Q: The target is the TnpV protein from Eubacteriales.

Target sequence: MAKLPKKVYYHEGPDGKMHPDLVKPEYGEWGAARLRYMKQYLPEELMELLRNCELNHYLNKLDRRAMDKFESLVAQKAKHHGVTEELKERDPMQWIGLMGNIQHEVTQIIEETFIY

Starting nanobody: QVQLQESGGGLVQAGGSLRLSCAASGYTSSIDVTAWYRQAPGKEREFVAAITRSGKTSYADSVKGRFTISRDNAKNTVYLQMNSLKPEDTAVYYCAAADLKRYRLRMYWGQGTQVTVSS

In silico complex, binder last:
Amino acid sequence: MAKLPKKVYYHEGPDGKMHPDLVKPEYGEWGAARLRYMKQYLPEELMELLRNCELNHYLNKLDRRAMDKFESLVAQKAKHHGVTEELKERDPMQWIGLMGNIQHEVTQIIEETFIY
Amino acid sequence: QVQLQESGGGLVQAGGSLRLSCAASGYTSSIDVTAWYRQAPGKEREFVAAITRSGKTSYADSVKGRFTISRDNAKNTVYLQMNSLKPEDTAVYYCAAADLKRYRLRMYWGQGTQVTVSS
Repeated sequence: MAKLPKKVYYHEGPDGKMHPDLVKPEYGEWGAARLRYMKQYLPEELMELLRNCELNHYLNKLDRRAMDKFESLVAQKAKHHGVTEELKERDPMQWIGLMGNIQHEVTQIIEETFIY
Repeated sequence: QVQLQESGGGLVQAGGSLRLSCAASGYTSSIDVTAWYRQAPGKEREFVAAITRSGKTSYADSVKGRFTISRDNAKNTVYLQMNSLKPEDTAVYYCAAADLKRYRLRMYWGQGTQVTVSS
């Protein structure tokens, strides 16, 4: 049986070396933010993930959880504050303002829960 | 993902008219609201007019009856027709667009176009 080619993904670690991973990096902004935070403040935890080839799996999972929580909290707060499609049509500037405030608040919650 | 370019500004005498254009490019099908704002020197940016995806329009009280916002979907362009212009309308006019995807609101801004109304 012919073997399929395997893609290898690399990260430069705090040790300056390239570390392999077989998991595709699929994370977005939340995972990227966690990685930046770990590089600056948690280099030992980052190195453990790199040595175990677990970094992309960890970041992909964290990103998915952060995005799901973000969407749930924004939806809940939007419903609570009456931020609806009807409001958008009646008063689009208030709709933008209220939604922007909700997103700011939720972003702080997600950062404290998943990033820091 | 969305770029906005304003045009049509210039110098006009009080009582005159101008038509501003805001051409959108990129991923424009997701835009929920397009709006015009303006900012006079030393003042905060203020709302002028908005048009929603469905075509519903709204206006600041100071421009009602004088300004008209409209959209040409084929050209991905929003217009602001400004009639009966006053010196108080002098400002940099900005086009803005908002979309909401997966509960994330994003705002896009143009670079602005100067409108000067002389007495």

A: All structures and binding outcomes here are computed predictions, not measurements.

Q: With each chain numbered sequentially, does the nanobody mutant with p.Lys56Gly and p.Arg102Ser bind more tightly or more loosely than the starting design?

A: Far more loosely, by prediction. In the starting design, binder Lys56 rests against target Glu89, and binder Arg102 forms a salt bridge with target Glu71. Removing positive charges beside these acidic residues may be costly, but the mutant has no reliable pose to show it.

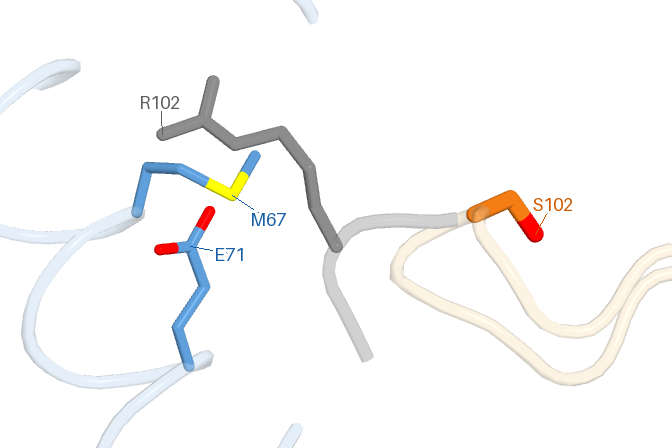
The p.Arg102Ser swap overlaid on the earlier pose near target Met67 and Glu71, with the old side chain gray, the new one orange and target residues blue. Each close-up shows one of several predicted models, with close polar atoms joined by dashes; the text follows the consensus of the predictions, so the two can differ.

Q: Would p.Leu100His with p.Tyr103Leu make a stronger or weaker binder?

A: A much weaker one, the model predicts. In CDR3, binder Leu100 lies against target Trp95 and Met99, and binder Tyr103 against target Glu71, Val74 and Ala75. The new contacts are uncertain, though polar histidine plausibly suits that greasy patch less well than leucine.

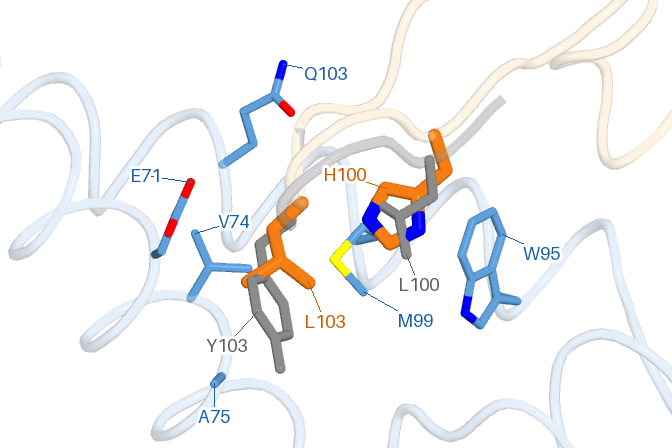
The p.Tyr103Leu and p.Leu100His swaps with target Glu71, Val74, Trp95 and Met99.

Q: Do p.Tyr103Ile and p.Leu105Ser give a gain in affinity?

A: No, predicted affinity falls. Binder Leu105 nestles among target Trp95, Ile96 and Met99, and its backbone hydrogen-bonds to target Gln103. The mutant cannot be placed with confidence. Serine would probably leave that hydrophobic space underfilled, but the binder also loses its Tyr103 ring.

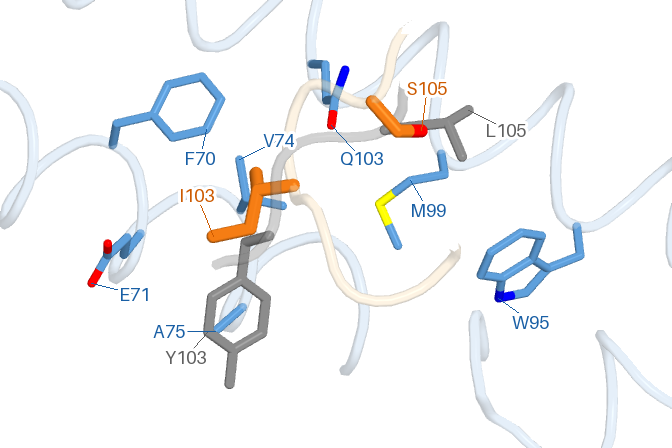
The p.Leu105Ser and p.Tyr103Ile swaps on the earlier pose, near target Val74, Trp95 and Met99.

Q: Are p.Lys56Asn, p.Ala98Met and p.Leu105Asp tolerated without loss of affinity?

A: No, much of the computed affinity is lost. Binder Ala98 and Leu105 both meet target Ile96, while binder Lys56 meets target Glu89. No dependable pose emerges. Burying a charged aspartate among hydrophobic side chains is usually expensive, which makes it the likeliest suspect.

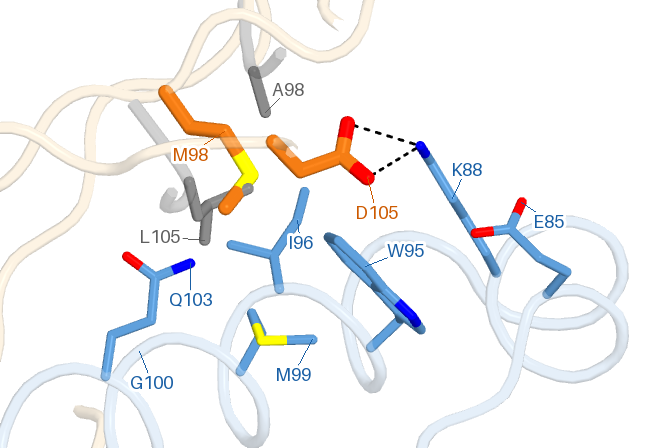
The p.Leu105Asp and p.Ala98Met swaps with target Trp95, Ile96 and Met99.

Q: Is the binder improved by p.Leu100Ile and p.Tyr103Lys?

A: It appears not; modelled binding worsens sharply. Isoleucine branches closer to the backbone than leucine and may fit target Trp95 and Met99 differently, while lysine replaces a ring lying along target Val74 and Ala75. With the mutant's placement unresolved, either could be responsible.

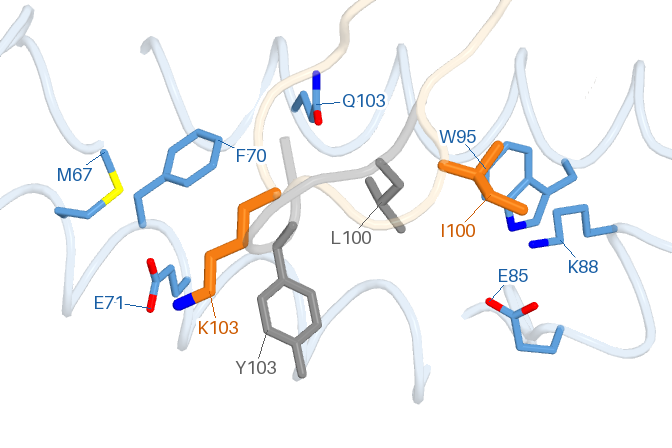
The p.Leu100Ile and p.Tyr103Lys swaps on the earlier pose, near target Phe70, Glu71 and Trp95.

Q: With p.Arg53Ser and p.Lys56Gly, is binding tighter or looser?

A: Tighter, by prediction, and this mutant becomes the current lead. Binder Arg53 has no steady partner, and its serine replacement just grazes target Lys88. Binder Gly56 keeps only a trace of the lysine's contact with target Glu89. The gains are nearby: binder Thr52 now meets target Lys88, and binder Ser58 meets target Pro92. Smaller side chains may let CDR2 settle closer. This also casts suspicion on p.Arg102Ser in its earlier pairing with p.Lys56Gly.

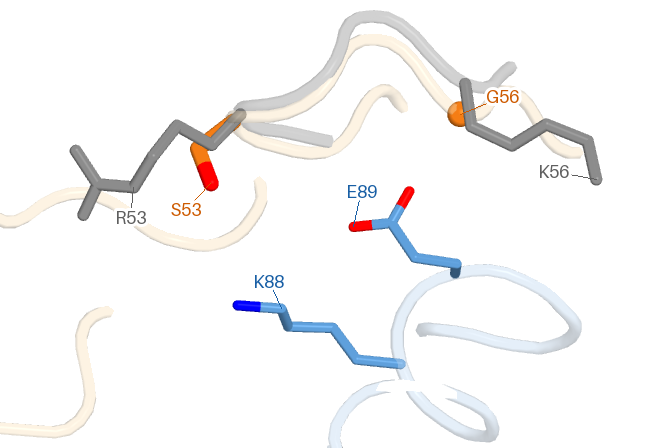
The p.Lys56Gly and p.Arg53Ser swaps with target Lys88 and Glu89.

Q: Would adding p.Ser54Tyr, p.Tyr103Val and p.Leu105Asn make the current lead stronger or weaker?

A: Far weaker, in the prediction. The swaps remove the serine that hydrogen-bonds to target Glu89, the ring on target Val74 and the leucine on target Trp95 and Ile96. What replaces these contacts is unclear, but a polar residue at binder position 105 again seems a poor match.

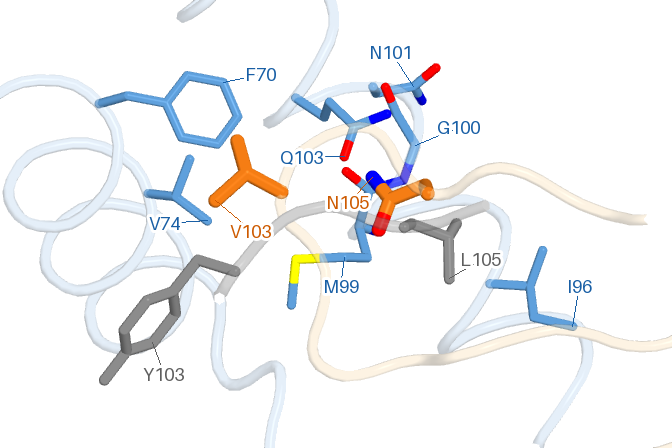
The p.Leu105Asn and p.Tyr103Val swaps on the earlier pose, near target Val74, Ile96 and Met99.

Q: Does affinity rise with p.Arg102Ser and p.Met107Ile?

A: No, it is predicted to drop steeply. In the current lead, binder Arg102 only brushes target Phe70 and Glu71, and binder Met107 leans on target Ile96. The mutant lacks a trustworthy pose; lost charge attraction or altered packing could each contribute.

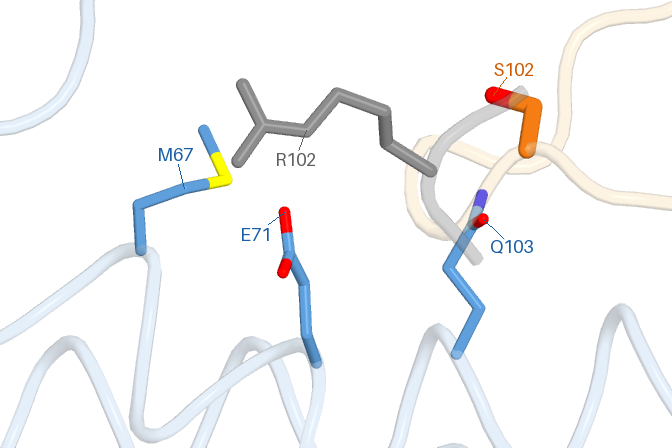
The p.Arg102Ser swap on the earlier pose, near target Met67, Glu71 and Gln103.

Q: Can the binder take p.Ala50Gln and p.Ser54Arg without losing affinity?

A: No, the expected loss is large. Binder Ala50 lightly touches target Pro92 and Met93, so glutamine may lack room there. The hydrogen bond from binder Ser54 to target Glu89 is also at stake. The modelled structure is too uncertain to separate these ideas.

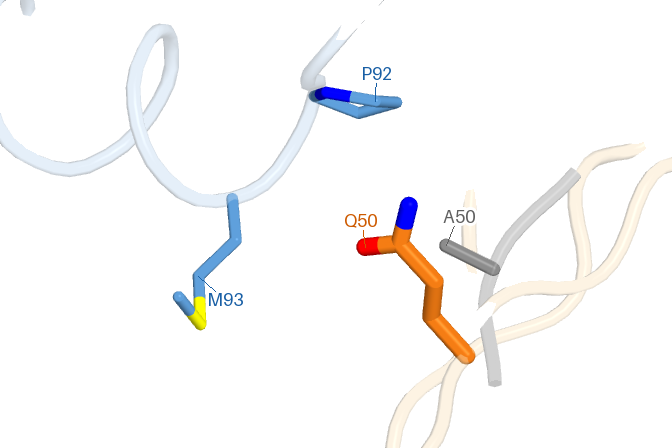
The p.Ala50Gln swap with target Pro92 and Met93.

Q: Do p.Ser54Asn, p.Gly56Ser and p.Arg102Gln improve the binder?

A: Apparently not; predicted binding is far worse. Both CDR2 swaps add bulk beside target Glu89, and glutamine removes a positive charge near target Glu71. The charge may matter despite the arginine's faint contact, but there are no reliable new contacts to check.

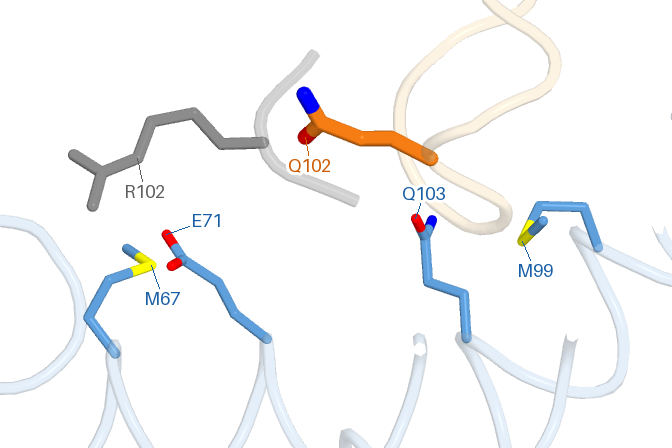
The p.Arg102Gln swap on the earlier pose, near target Met67 and Glu71.

Q: Does the mutant with p.Ser54Tyr and p.Arg104Trp hold the target more tightly or more loosely?

A: Much more loosely, as modelled. Binder Ser54 hydrogen-bonds to target Glu89, and binder Arg104 skims target Phe70 and Gln103. An aromatic residue beside phenylalanine sounds attractive, but rigid tryptophan may not fit. No clear pose is available to explain the loss.

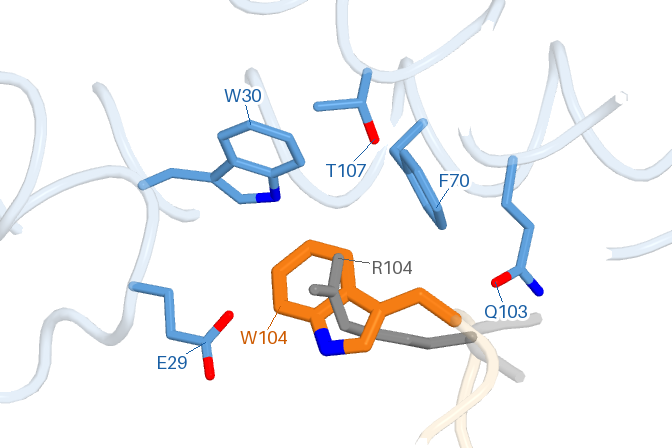
The p.Arg104Trp swap with target Glu29, Trp30, Phe70 and Gln103.

Q: Would you call the result of p.Thr52Arg and p.Arg102Phe stronger or weaker?

A: Far weaker, by prediction. Binder Thr52 tucks against target Lys88, Glu89 and Pro92, hydrogen-bonding to the glutamate. Arginine could crowd that spot, and binder position 102 again loses its charge. Both are inferences, as the mutant's position is unsettled.

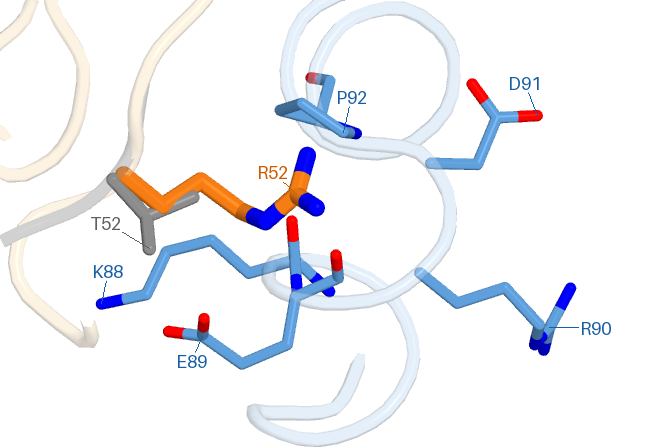
The p.Thr52Arg swap on the earlier pose, near target Lys88, Glu89 and Pro92.

Q: Is there an affinity gain from p.Thr52Ser, p.Gly56Arg and p.Tyr103Gly?

A: No, computed affinity decreases. Binder Ser52 keeps the hydrogen bond to target Glu89 but loses threonine's packing, and binder Arg56 lies against that same glutamate. Binder Gly103 hardly reaches the helix that tyrosine covers.

Elsewhere, binder Tyr37 gains contact with target Met93, but binder Val33 leaves target Trp95 and binder Ser58 leaves target Pro92. The lost packing may outweigh the additions.

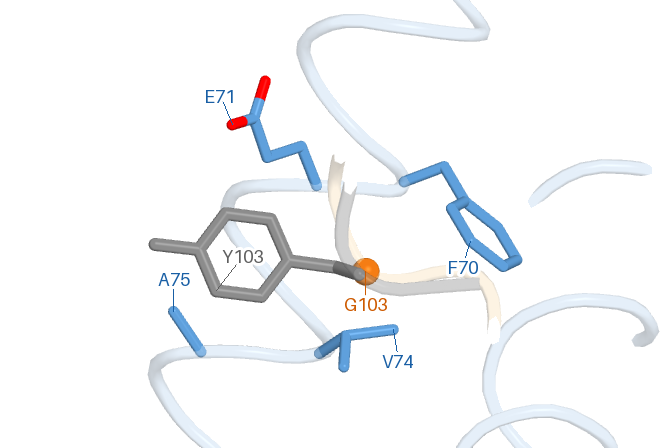
The p.Tyr103Gly swap with target Phe70, Glu71, Val74 and Ala75.

Q: Are p.Arg102Gln and p.Leu105Val tolerated?

A: No, predicted affinity falls a long way, and no credible pose remains. Valine is hydrophobic but shorter than leucine, so it may not span target Trp95, Ile96 and Met99. The charge lost near target Glu71 is an equally plausible cause.

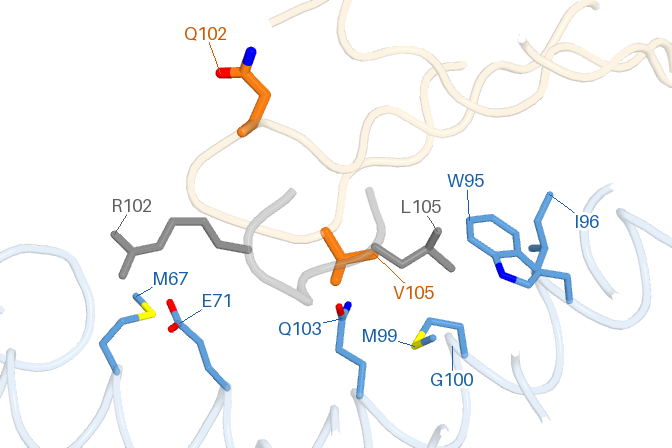
The p.Leu105Val and p.Arg102Gln swaps on the earlier pose, near target Glu71, Trp95, Ile96 and Met99.

Q: Is the binder improved by p.Tyr103Gly and p.Arg104Leu?

A: It appears so; predicted binding improves, and both swaps enter the current lead. Binder Gly103 gives up tyrosine's packing, but binder Leu104 sits against target Phe70, which the arginine only skims. Binder Arg102 also gains packing with target Met67 and a salt bridge to target Asp68.

Leucine suits an aromatic surface, and glycine may let the loop bend to reach it. Since the same glycine also appears in a losing mutant, its value probably depends on the accompanying swaps.

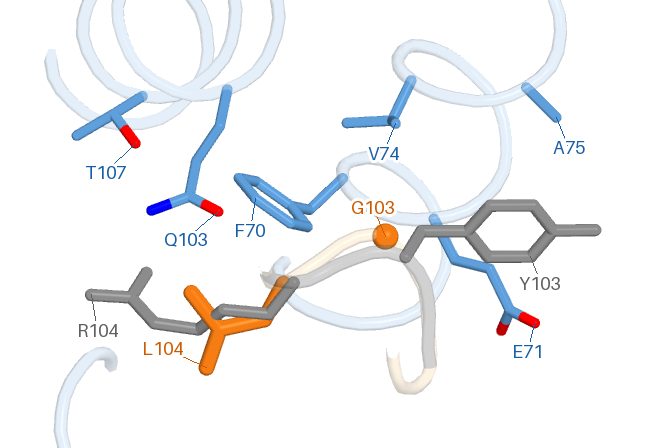
The p.Tyr103Gly and p.Arg104Leu swaps with target Phe70, Val74 and Gln103.

Q: Do p.Asp99Arg and p.Leu104Arg make binding tighter or looser than in the current lead?

A: Neither; it is predicted to be about the same, so the lead stays. Binder position 99 has no steady target contact either way. Binder Arg104 now keeps the packing with target Phe70 and adds a salt bridge to target Glu29, while binder Asp32 comes near the like-charged target Glu85. These effects may cancel, and leucine does not seem to be the only way to cover that ring.

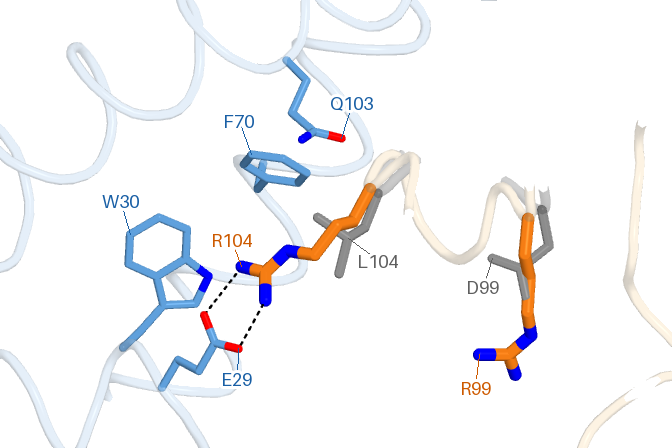
The p.Leu104Arg and p.Asp99Arg swaps with target Glu29, Trp30 and Phe70.

Q: Would p.Thr52Gly with p.Ser54Tyr give a stronger or weaker binder?

A: Neither; the prediction is comparable, and the swaps are not kept. Glycine loses threonine's hydrogen bond and most of its packing, while binder Tyr54 lies against target Glu89 with a backbone hydrogen bond to it. Binder Ser58 gains a hydrogen bond to the backbone of target Met93, and binder Asp32 presses on target Lys88 but nears target Glu85. Binder Leu105 loses target Ile96. It looks like an even trade, so the tyrosine need not be what harms the earlier mutants carrying it.

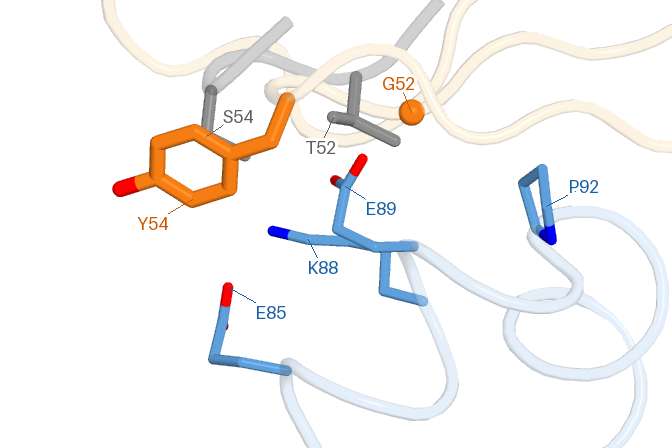
The p.Thr52Gly and p.Ser54Tyr swaps with target Glu85, Lys88, Glu89 and Pro92.

Q: Do p.Ala98Trp, p.Asp99Arg and p.Arg106Tyr raise affinity?

A: Yes, modelled affinity improves, and all three join the current lead. Binder Ala98 reaches only target Ile96, whereas tryptophan covers target Met93 as well, although binder Leu105 loses its contact with target Met99. Binder positions 99 and 106 have no steady target partner before or after. Broader hydrophobic coverage is the most visible explanation, but indirect effects of those two swaps cannot be excluded.

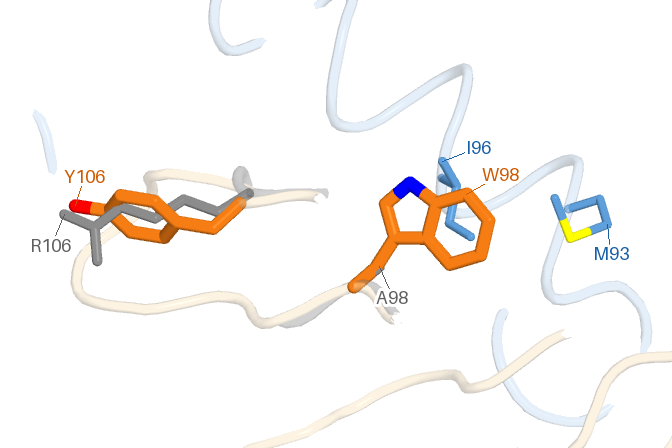
The p.Ala98Trp and p.Arg106Tyr swaps with target Met93 and Ile96.

Q: Are p.Thr52Val and p.Leu105Ile tolerated without loss of affinity?

A: No, affinity is predicted to fall. Binder Val52 still meets target Lys88 and Pro92 but has no hydroxyl to bond with target Glu89. Binder Ile105 keeps the backbone hydrogen bond to target Gln103, yet shifts from target Trp95 and Ile96 to Met99. Binder Ser58 also loses target Pro92. Similar size seems insufficient when a hydroxyl is removed and a branch point moves.

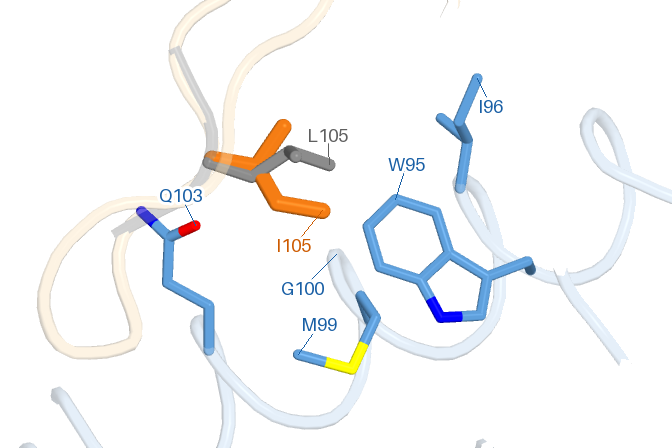
The p.Leu105Ile swap with target Trp95, Ile96, Met99 and Gln103.

Q: Which design is best overall?

A: The one carrying p.Arg53Ser, p.Lys56Gly, p.Ala98Trp, p.Asp99Arg, p.Tyr103Gly, p.Arg104Leu and p.Arg106Tyr. It is predicted to bind far better than the start, with moderate confidence in its interface.

Final sequence: QVQLQESGGGLVQAGGSLRLSCAASGYTSSIDVTAWYRQAPGKEREFVAAITSSGGTSYADSVKGRFTISRDNAKNTVYLQMNSLKPEDTAVYYCAAWRLKRGLLYMYWGQGTQVTVSS

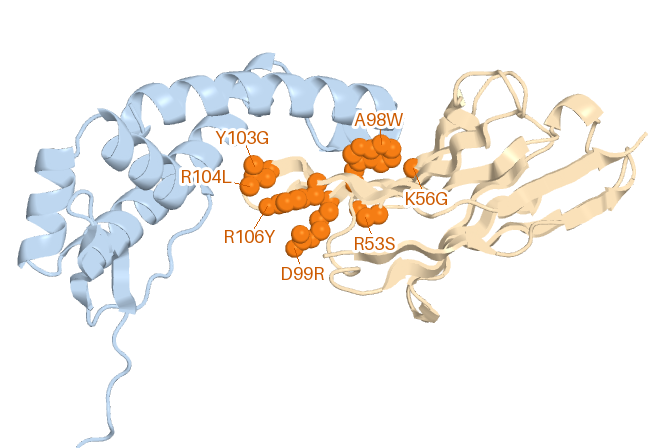
The whole final complex, with the target pale blue, the binder pale orange and side chains that differ from the start as orange spheres.

Q: What does this target want from a binder?

A: The predictions favor hydrophobic cover for the helical patch of target Pro92, Met93, Trp95, Ile96 and Met99, supplied by binder Val33, Phe47, Trp98, Leu100 and Leu105. Binder Leu104 extends that cover to target Met67 and Phe70, while binder Gly103 and Leu105 make backbone hydrogen bonds to target Gln103.

Around that core, they favor matched polar partners: binder Asp32 for target Lys88, binder Arg102 for target Asp68 and Glu71, and binder Thr52, which offers both a hydroxyl and packing, for target Glu89. Small residues at binder positions 53 and 56 are favored as a pair.

They disfavor replacing binder Leu100, Arg102 or Leu105, even with similar side chains, and putting long side chains at binder positions 50 or 52. Every mutant with such a swap fares worse, though each carries other swaps too, so these cautions remain inferences.